Mutating a nanobody against a MarR family regulator

The target is a MarR family winged helix-turn-helix transcriptional regulator from Eubacteriales.

Target sequence: MDNNLTVSQAYVIDFICMEGKEKDIFQKDLEKEFDLKRSSVSLMLNNMEKSGLIQRVPVAEDARLKKIILTEKAIMLNKSISNAINSIENKLSENITLEEINVFYKVLDKIRNNLE

Starting nanobody, numbered sequentially along the chain: EVQLQESGGGLVQAGGSLRLSCAASGSLRRYLVIGWYRQAPGKQREVVAVIFSGGKIQYVDSVKGRFTISRDNAKNTVYLQMNSLKPEDTAVYYCNVRRRYSLRDNEWGKGTLVTVSS

The predicted pose of the binder on its target:
């Protein structure tokens, strides 16, 4: 179904679908959510717009701000995207034990503390 | 940044039950691991129960069969139902969420105290 849709694009569509119910979504929200540089998100959004997955629309109070909305094409893919994400998430944790994930996060916390 | 708020702790007699809640300020769907941890006085914080992003649940052996972790994604809330409580379960209980993509997305709640008297 989503052979031409990257994993990153699928997660972005899912995020906009979920969070867009509560608020307008801007590029900075994606930068923060996915911990990505501005240039990386810009490139991804350009590609997604070219593919007909999103539109960028000026907001009424400040036309220089453009909110990101899903196209009808992306909305029609949403269920297939949700199923693909669930499958990926199940595979991510496959064969990982509680002991292993606990140690993994302990090491990540030490690395983060060293960099502070 | 997500904020986490634990509630439901208190004093309970051995054999009793408590239900802990952890309210999140944002969607729980984005986290690879959502879990409950506890820290008894003078001890290191230890994992109690986790939910992986795909829905798989795991418990530490000492609570298996007595504790149940669950979540309500619509309310952005994680629960820990604690039955057949023992004095050894006395600890401050924390909820924690971990994103799949970032070293910086390690969010802890402030904790809720559970005291189990004999």
């Amino acid at each position: 179904m989503d052979n031409n849709l990257t994993v990153s694009q699928a997660y972005v569509i899912d995020f906009i679908c979920m969070e867009g119910k509560e608020k307008d979504i801007f590029q900075k929200d994606l930068e923060k959510e996915f911990d990505l540089k501005r240039s990386s998100v810009s490139l991804m959004l350009n590609n997604m717009e070219k593919s007909g997955l999103i539109q960028r629309v000026p907001v009424a109070e400040d036309a220089r701000l453009k909110k990101i909305i899903l196209t009808e094409k992306a909305i029609m893919l949403n269920k297939s995207i949700s199923n693909a994400i669930n499958s990926i998430e199940n595979k991510l944790s496959e064969n990982i034990t509680l002991e292993e994930i606990n140690v993994f996060y302990k090491v990540l916390d030490k690395i983060r503390n060293n960099l502070e | 940044e997500v904020q986490l708020q634990e509630s439901g702790g208190g004093l309970v007699q051995a054999g009793g039950s408590l239900r802990l809640s952890c309210a999140a300020s944002g969607s729980l769907r984005r986290y690879l691991v959502i879990g409950w941890y506890r820290q008894a006085p003078g001890k290191q914080r230890e994992v109690v129960a986790v939910i992986f992003s795909g829905g798989k649940i795991q418990y530490v052996d000492s609570v298996k069969g007595r504790f149940t972790i669950s979540r309500d994604n619509a309310k952005n809330t994680v629960y820990l139902q604690m039955n057949s409580l023992k004095p050894e379960d006395t600890a401050v209980y924390y909820c924690n969420v971990r994103r799949r993509y970032s070293l910086r997305d390690n969010e802890w709640g402030k904790g809720t105290l559970v005291t189990v008297s004999s």

All structures here are computed rather than measured, so every effect on binding is a prediction.

Can you tell me whether L103V/R104Y affects how the nanobody binds the target?

Prediction: It doesn't appear to, and the starting design remains the incumbent. In CDR3, V103 keeps leucine's contact with target L108. Y104 lies against target L108, I111 and R112, where arginine only grazes R112, and takes over the backbone hydrogen bond to R112 from position 103. Losses elsewhere, including the salt bridge from binder R30 to target E19, may offset the added packing.

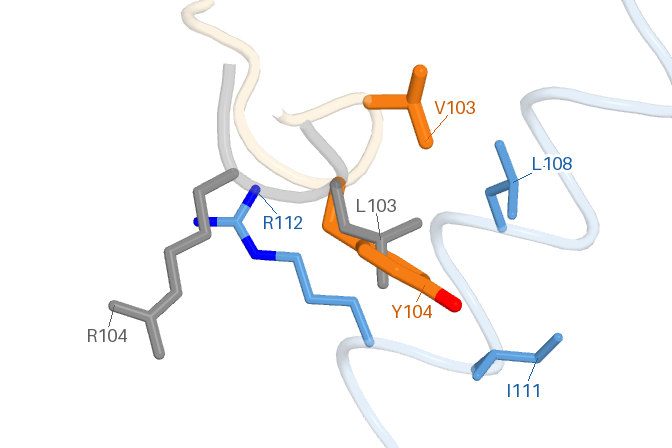
L103V/R104Y beside target L108, I111 and R112, with old side chains in gray, new ones in orange and target residues in blue. These views use one predicted model apiece and draw its polar contacts as dashes; some don't hold up in repeat predictions, and the text doesn't count them.

What does S53Y/R98Y do to recognition of the target?

Prediction: Recognition suffers, and the incumbent stays. Beforehand, S53 in CDR2 hydrogen-bonds to target E89, while R98 in CDR3 rests on target Y105 and pairs with D109. Tyrosine is much larger than serine and lacks arginine's charge, so either mutation could be disruptive, but the mutant cannot be placed reliably enough to say.

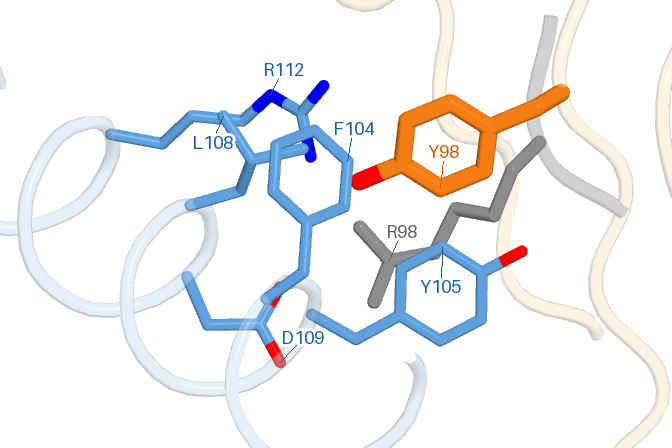
R98Y with target Y105, D109 and R112.

Is binding enhanced by Q58K/Y101F?

Prediction: Yes, it is enhanced, and this design becomes the incumbent. K58 in CDR2 keeps glutamine's hydrogen bond to the backbone of target I96 and its packing against L98, though not the bond to L98. In CDR3, F101 touches target Y11 as well as F34, and binder G54 gains a backbone hydrogen bond to target N90. Shedding the hydroxyl may suit this aromatic patch, although either mutation could be responsible.

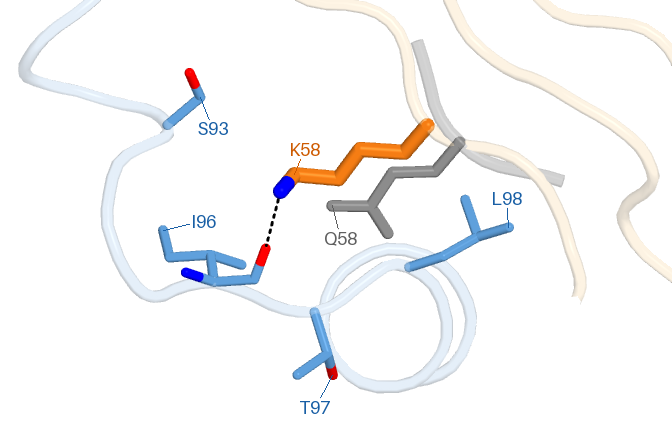
Q58K with target S93, I96, T97 and L98.

Does R29F/F52M favour binding or disfavour it?

Prediction: Neither, it seems, so neither mutation is kept. In CDR1, R29 forms a salt bridge with target D14 and touches M18, whereas F29 meets target F15 and E19. The binder shifts, and its R30 and Y31 engage D14 instead, perhaps compensating. M52 in CDR2 covers target S93 and I101 just as phenylalanine does.

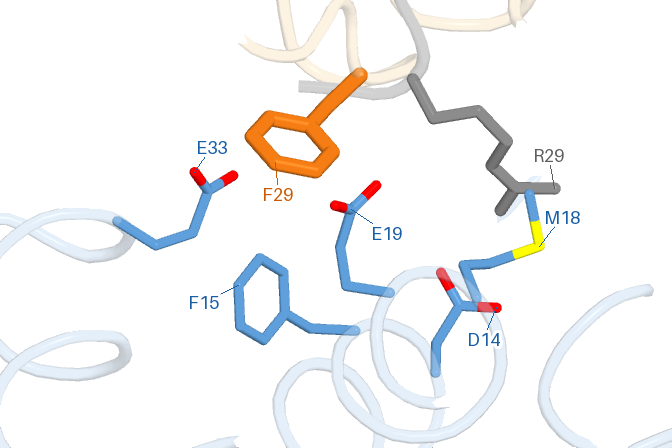
R29F with target D14, F15, M18 and E19.

Would you say G54N/F101Y affects binding?

Prediction: It seems to, as binding weakens, and the incumbent holds. N54 in CDR2 still hydrogen-bonds to target N90. Y101 retains target Y11 and F34, adds F15 and E33, and hydrogen-bonds to D14. Binder K58 and S102 lose their packing against target L98 and D35, respectively, but with so much gained, the contacts do not clearly explain the decline.

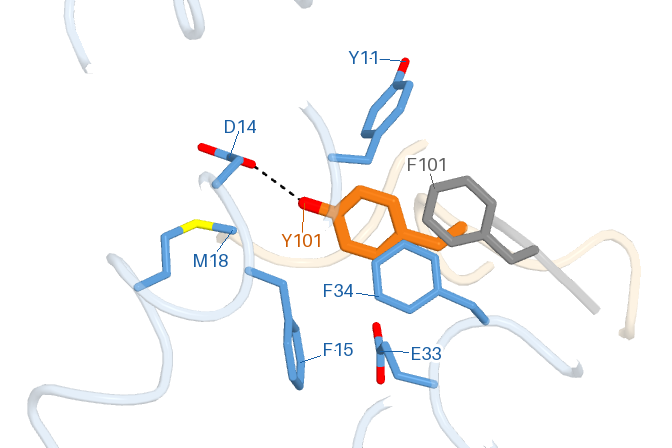
F101Y with target Y11, D14, F15, E33 and F34.

Can you help me understand the effect of R29W/R99Y on recognition?

Prediction: Recognition looks essentially the same, leaving the incumbent in place. W29 spreads over target Y11, F15, M18, E33 and F34, replacing the salt bridge to D14 with a hydrogen bond. In CDR3, Y99 finds no lasting contact, whereas R99 bonds to the backbone of target K32 and E33. A gain at one position may cancel a loss at the other.

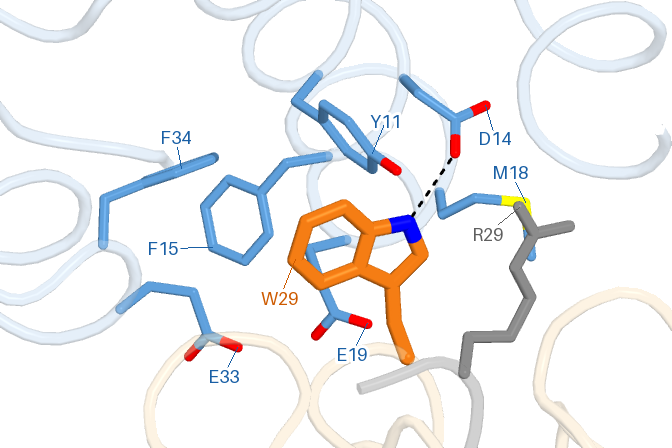
R29W with target Y11, D14, F15, M18 and F34.

Does the V50D/R98S variant bind more strongly?

Prediction: No, binding is greatly diminished, and the design is dropped. In the incumbent, V50 in CDR2 sits against target L98, and R98 engages target Y105 and D109. The mutant has no dependable modelled position. Putting a carboxylate beside a leucine and removing a salt bridge are both plausible costs.

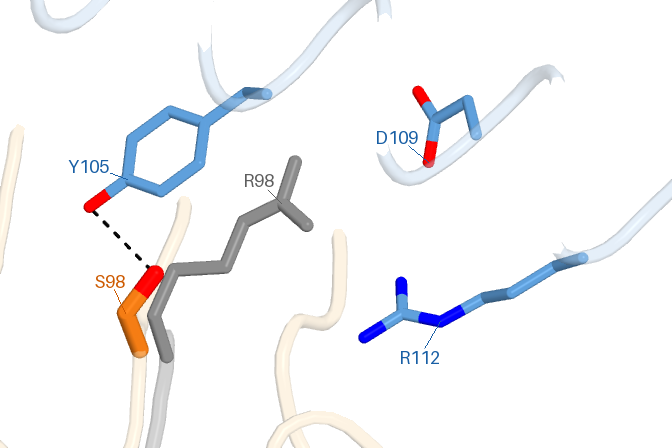
R98S with target Y105, D109 and R112.

Does G54S/R104F work for binding or against it?

Prediction: It favours binding, and both mutations are carried forward. S54 packs against target N90 in place of glycine's backbone hydrogen bond. F104 gives up the salt bridge that R104 makes to target D35 in the incumbent, keeps the backbone bond to R112, and settles against L108, I111 and R112. Binder K58 also reaches target I101. A ring plausibly suits the hydrophobic side of this helix, but Y104 makes the same contacts without benefit alongside L103V, so that packing alone does not ensure a gain.

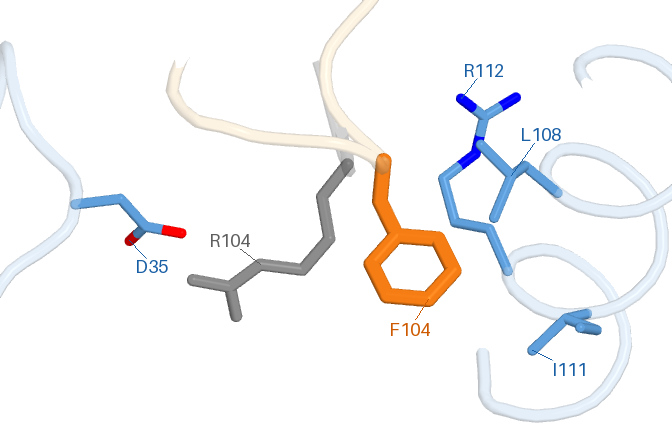
R104F with target D35, L108, I111 and R112.

Can you tell whether R29W/R30G changes binding?

Prediction: It seems to, with a large improvement that makes this the incumbent. R29 by now only brushes target M18, while W29 packs against target Y11, D14, F15, M18, E33 and F34 and hydrogen-bonds to D14. G30 trades a salt bridge with target E33 for a backbone hydrogen bond. Nearby, binder S27 bonds to target E19, and binder L32 meets target E89 and L92.

Tryptophan offers a broad ring and an NH donor, a reasonable match for a hydrophobic patch bordered by acids. Yet R29W/R99Y brings no gain, so the benefit may depend on keeping R99, on the backbone freedom of G30, or on both.

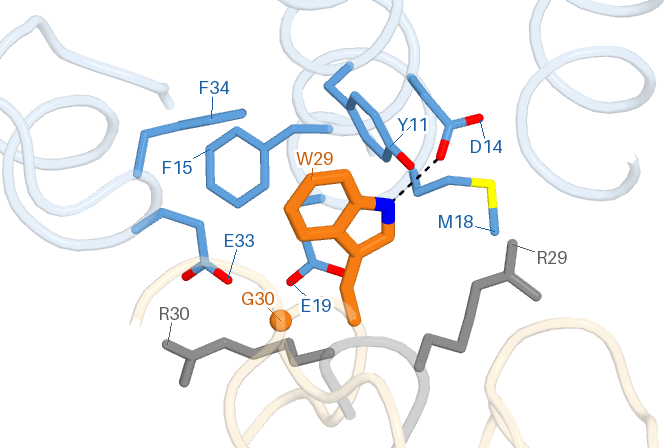
R29W/R30G with target Y11, D14, F15, M18, E33 and F34.

How does W29M/F104W affect recognition?

Prediction: Recognition suffers badly, and the incumbent stays. M29 retains only target M18 from tryptophan's patch. W104 keeps target I111 and R112 but cedes L108 to binder L103, and binder N106 loses its hydrogen bond to target D109. The vacated patch around position 29 is the likelier cause, though the two mutations are not separated.

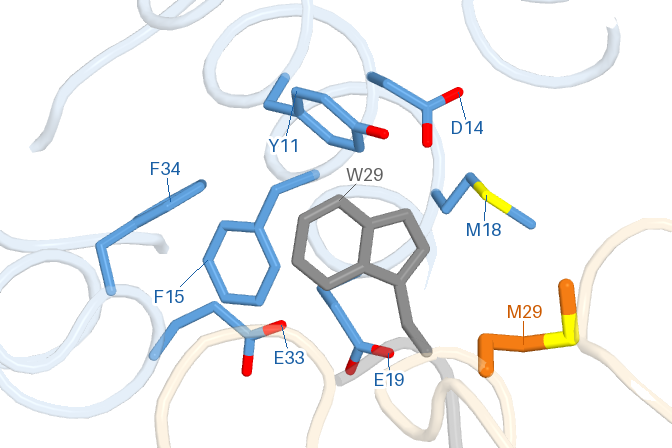
W29M with target Y11, D14, F15, M18 and F34.

Is binding enhanced by G30L/S54Q?

Prediction: No, it is sharply diminished, and neither mutation is kept. L30 touches target E33 without glycine's backbone hydrogen bond, and binder W29 loses contact with E33. Q54 exchanges serine's packing against target E89 and N90 for packing and hydrogen bonds with N86 and E89, while binder K56 lets go of the N90 backbone. Larger side chains may unsettle their neighbours in both loops.

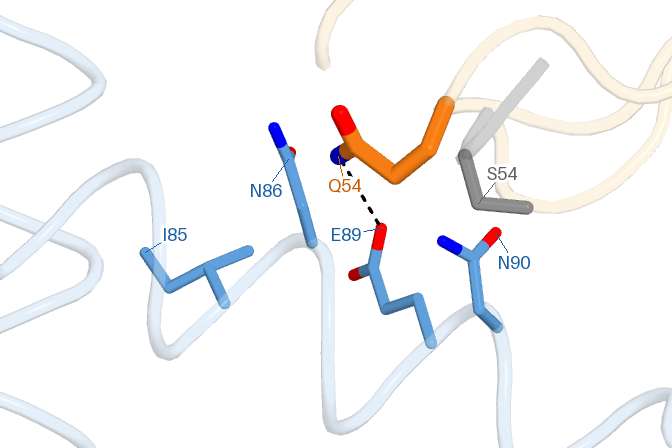
S54Q with target I85, N86, E89 and N90.

Does S53F/R99K favour binding or disfavour it?

Prediction: It disfavours binding, so the incumbent stands. F53 cannot supply serine's hydrogen bond to target E89 and only skims the surface. K99 makes no stable contact, whereas R99 holds target E33 by both a salt bridge and a bond to its backbone. Lysine preserves the charge, which suggests that this contact relies on arginine's reach and multiple donors.

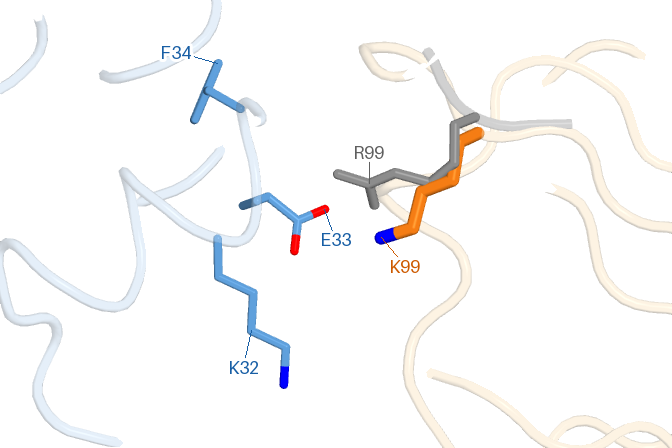
R99K with target K32, E33 and F34.

Would you expect R100V/S102G to affect binding?

Prediction: It seems to, as binding weakens greatly, and the design is set aside. In the incumbent's CDR3, R100 lies against target Y11 and forms a salt bridge with E89, while S102 touches target D35. Valine cannot form that bridge, and glycine may loosen the loop, but the mutant complex is too uncertain to confirm either idea.

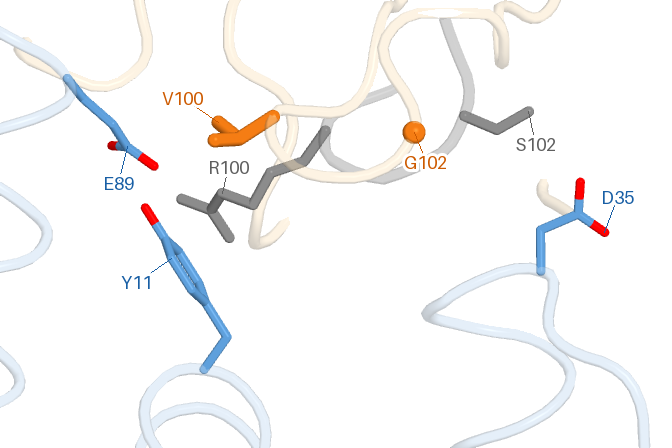
R100V/S102G with target Y11, D35 and E89.

What happens to recognition with K56N/F101Y?

Prediction: Recognition suffers severely, and the incumbent is unchanged. In CDR2, the shorter N56 keeps lysine's hydrogen bond to target S93 but misses the backbone of N90. Y101 retains target F34 and loses Y11. Both designs that restore this tyrosine fare worse, despite different contacts, which hints at a preference for phenylalanine without isolating it.

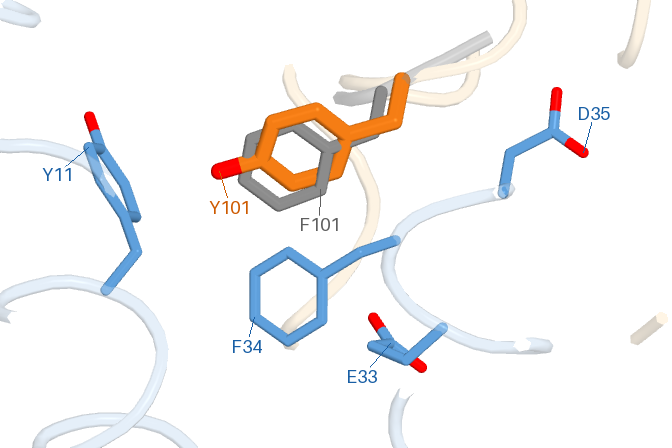
F101Y with target Y11, E33, F34 and D35.

Does L32F/S53N strengthen binding?

Prediction: No, binding is diminished, and the incumbent remains. In CDR1, F32 keeps leucine's contact with target L92 but loses E89. N53 hydrogen-bonds to E89 as serine does, and binder K58 slips off target I101. Extra bulk may be unwelcome here, but these modest changes offer no firm explanation.

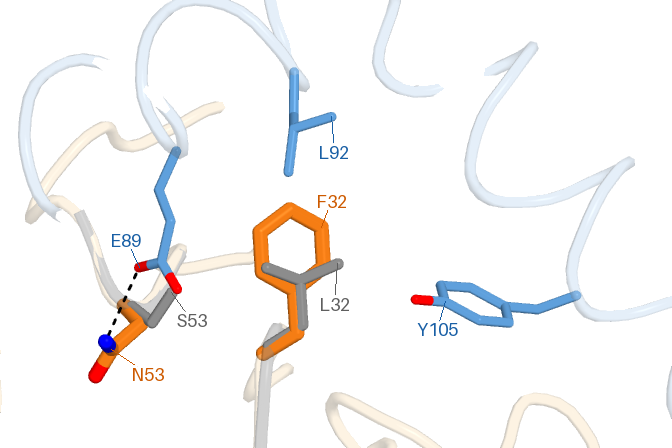
L32F/S53N with target E89, L92 and Y105.

Is W29F/F104W favourable or unfavourable for binding?

Prediction: It is unfavourable, and neither mutation is retained. F29 keeps only target F15 from tryptophan's patch, moving to target E19, K23, I25 and D29. Binder Y31 steps in at target Y11, D14 and F15, but binder S27 and L32 lose their contacts. W104 matches the contacts of F104, so suspicion falls on position 29, where phenylalanine has no NH to offer D14.

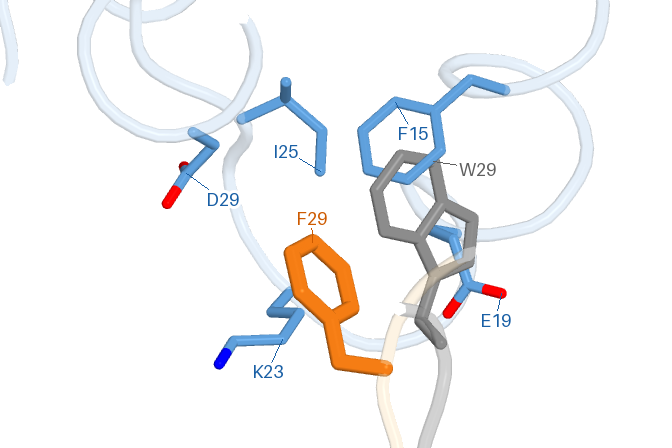
W29F with target F15, E19, K23, I25 and D29, the old binder overlaid on the new pose.

Can you tell me whether K56L/R100H affects binding?

Prediction: It seems to, as binding weakens greatly, and the incumbent holds. L56 loses lysine's hydrogen bonds to target N90 and S93 and scarcely reaches either. H100 still touches target Y11 and hydrogen-bonds to Y11 and E89, but the salt bridge is gone. Binder L32 and F52 also lose packing. A mostly neutral histidine may be a poor partner for E89, though the lost lysine could matter as much.

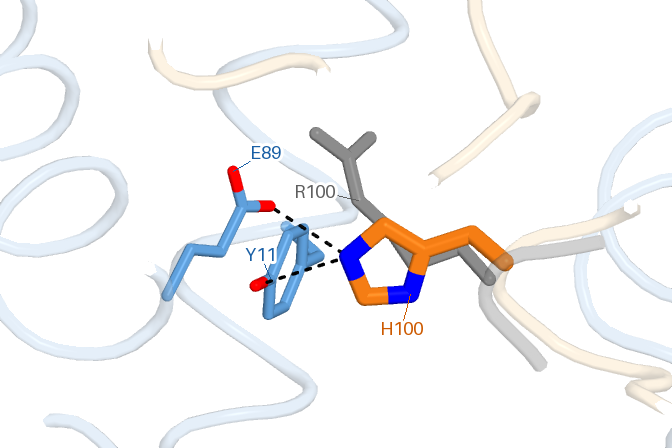
R100H with target Y11 and E89.

The best design overall carries R29W/R30G/G54S/Q58K/Y101F/R104F and is predicted to bind far better than the start.

Final sequence: EVQLQESGGGLVQAGGSLRLSCAASGSLWGYLVIGWYRQAPGKQREVVAVIFSSGKIKYVDSVKGRFTISRDNAKNTVYLQMNSLKPEDTAVYYCNVRRRFSLFDNEWGKGTLVTVSS

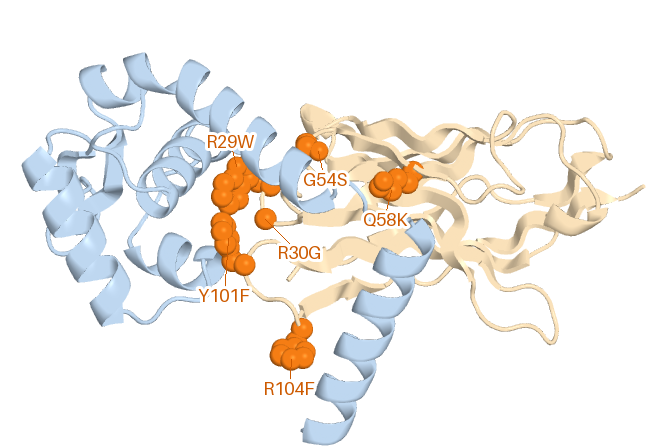
The whole final complex, with the target in pale blue, the binder in pale orange and side chains that differ from the start as orange spheres.

What, then, does this target want from a binder? Because the mutations come in pairs, preferences at single positions are inferences. The predictions favour aromatic side chains on its hydrophobic patches: binder W29 among target Y11, F15, M18 and F34 with a hydrogen bond to D14, binder F101 against target Y11 and F34, and binder F104 against target L108 and I111. Binder L32, V50 and F52 add nonpolar packing against target L92, L98 and I101, respectively.

Around those patches, the predictions favour arginines at binder positions 98, 99 and 100, paired with target D109, E33 and E89, and lysines at 56 and 58 that reach the target backbone. They also favour small binder residues: G30 beside target E33, and S53 and S54 beside target E89. They disfavour designs that shrink W29, enlarge those small residues or L32, restore tyrosine at 101, put an acid at 50, or give up the polar contacts of K56, R98 or R100.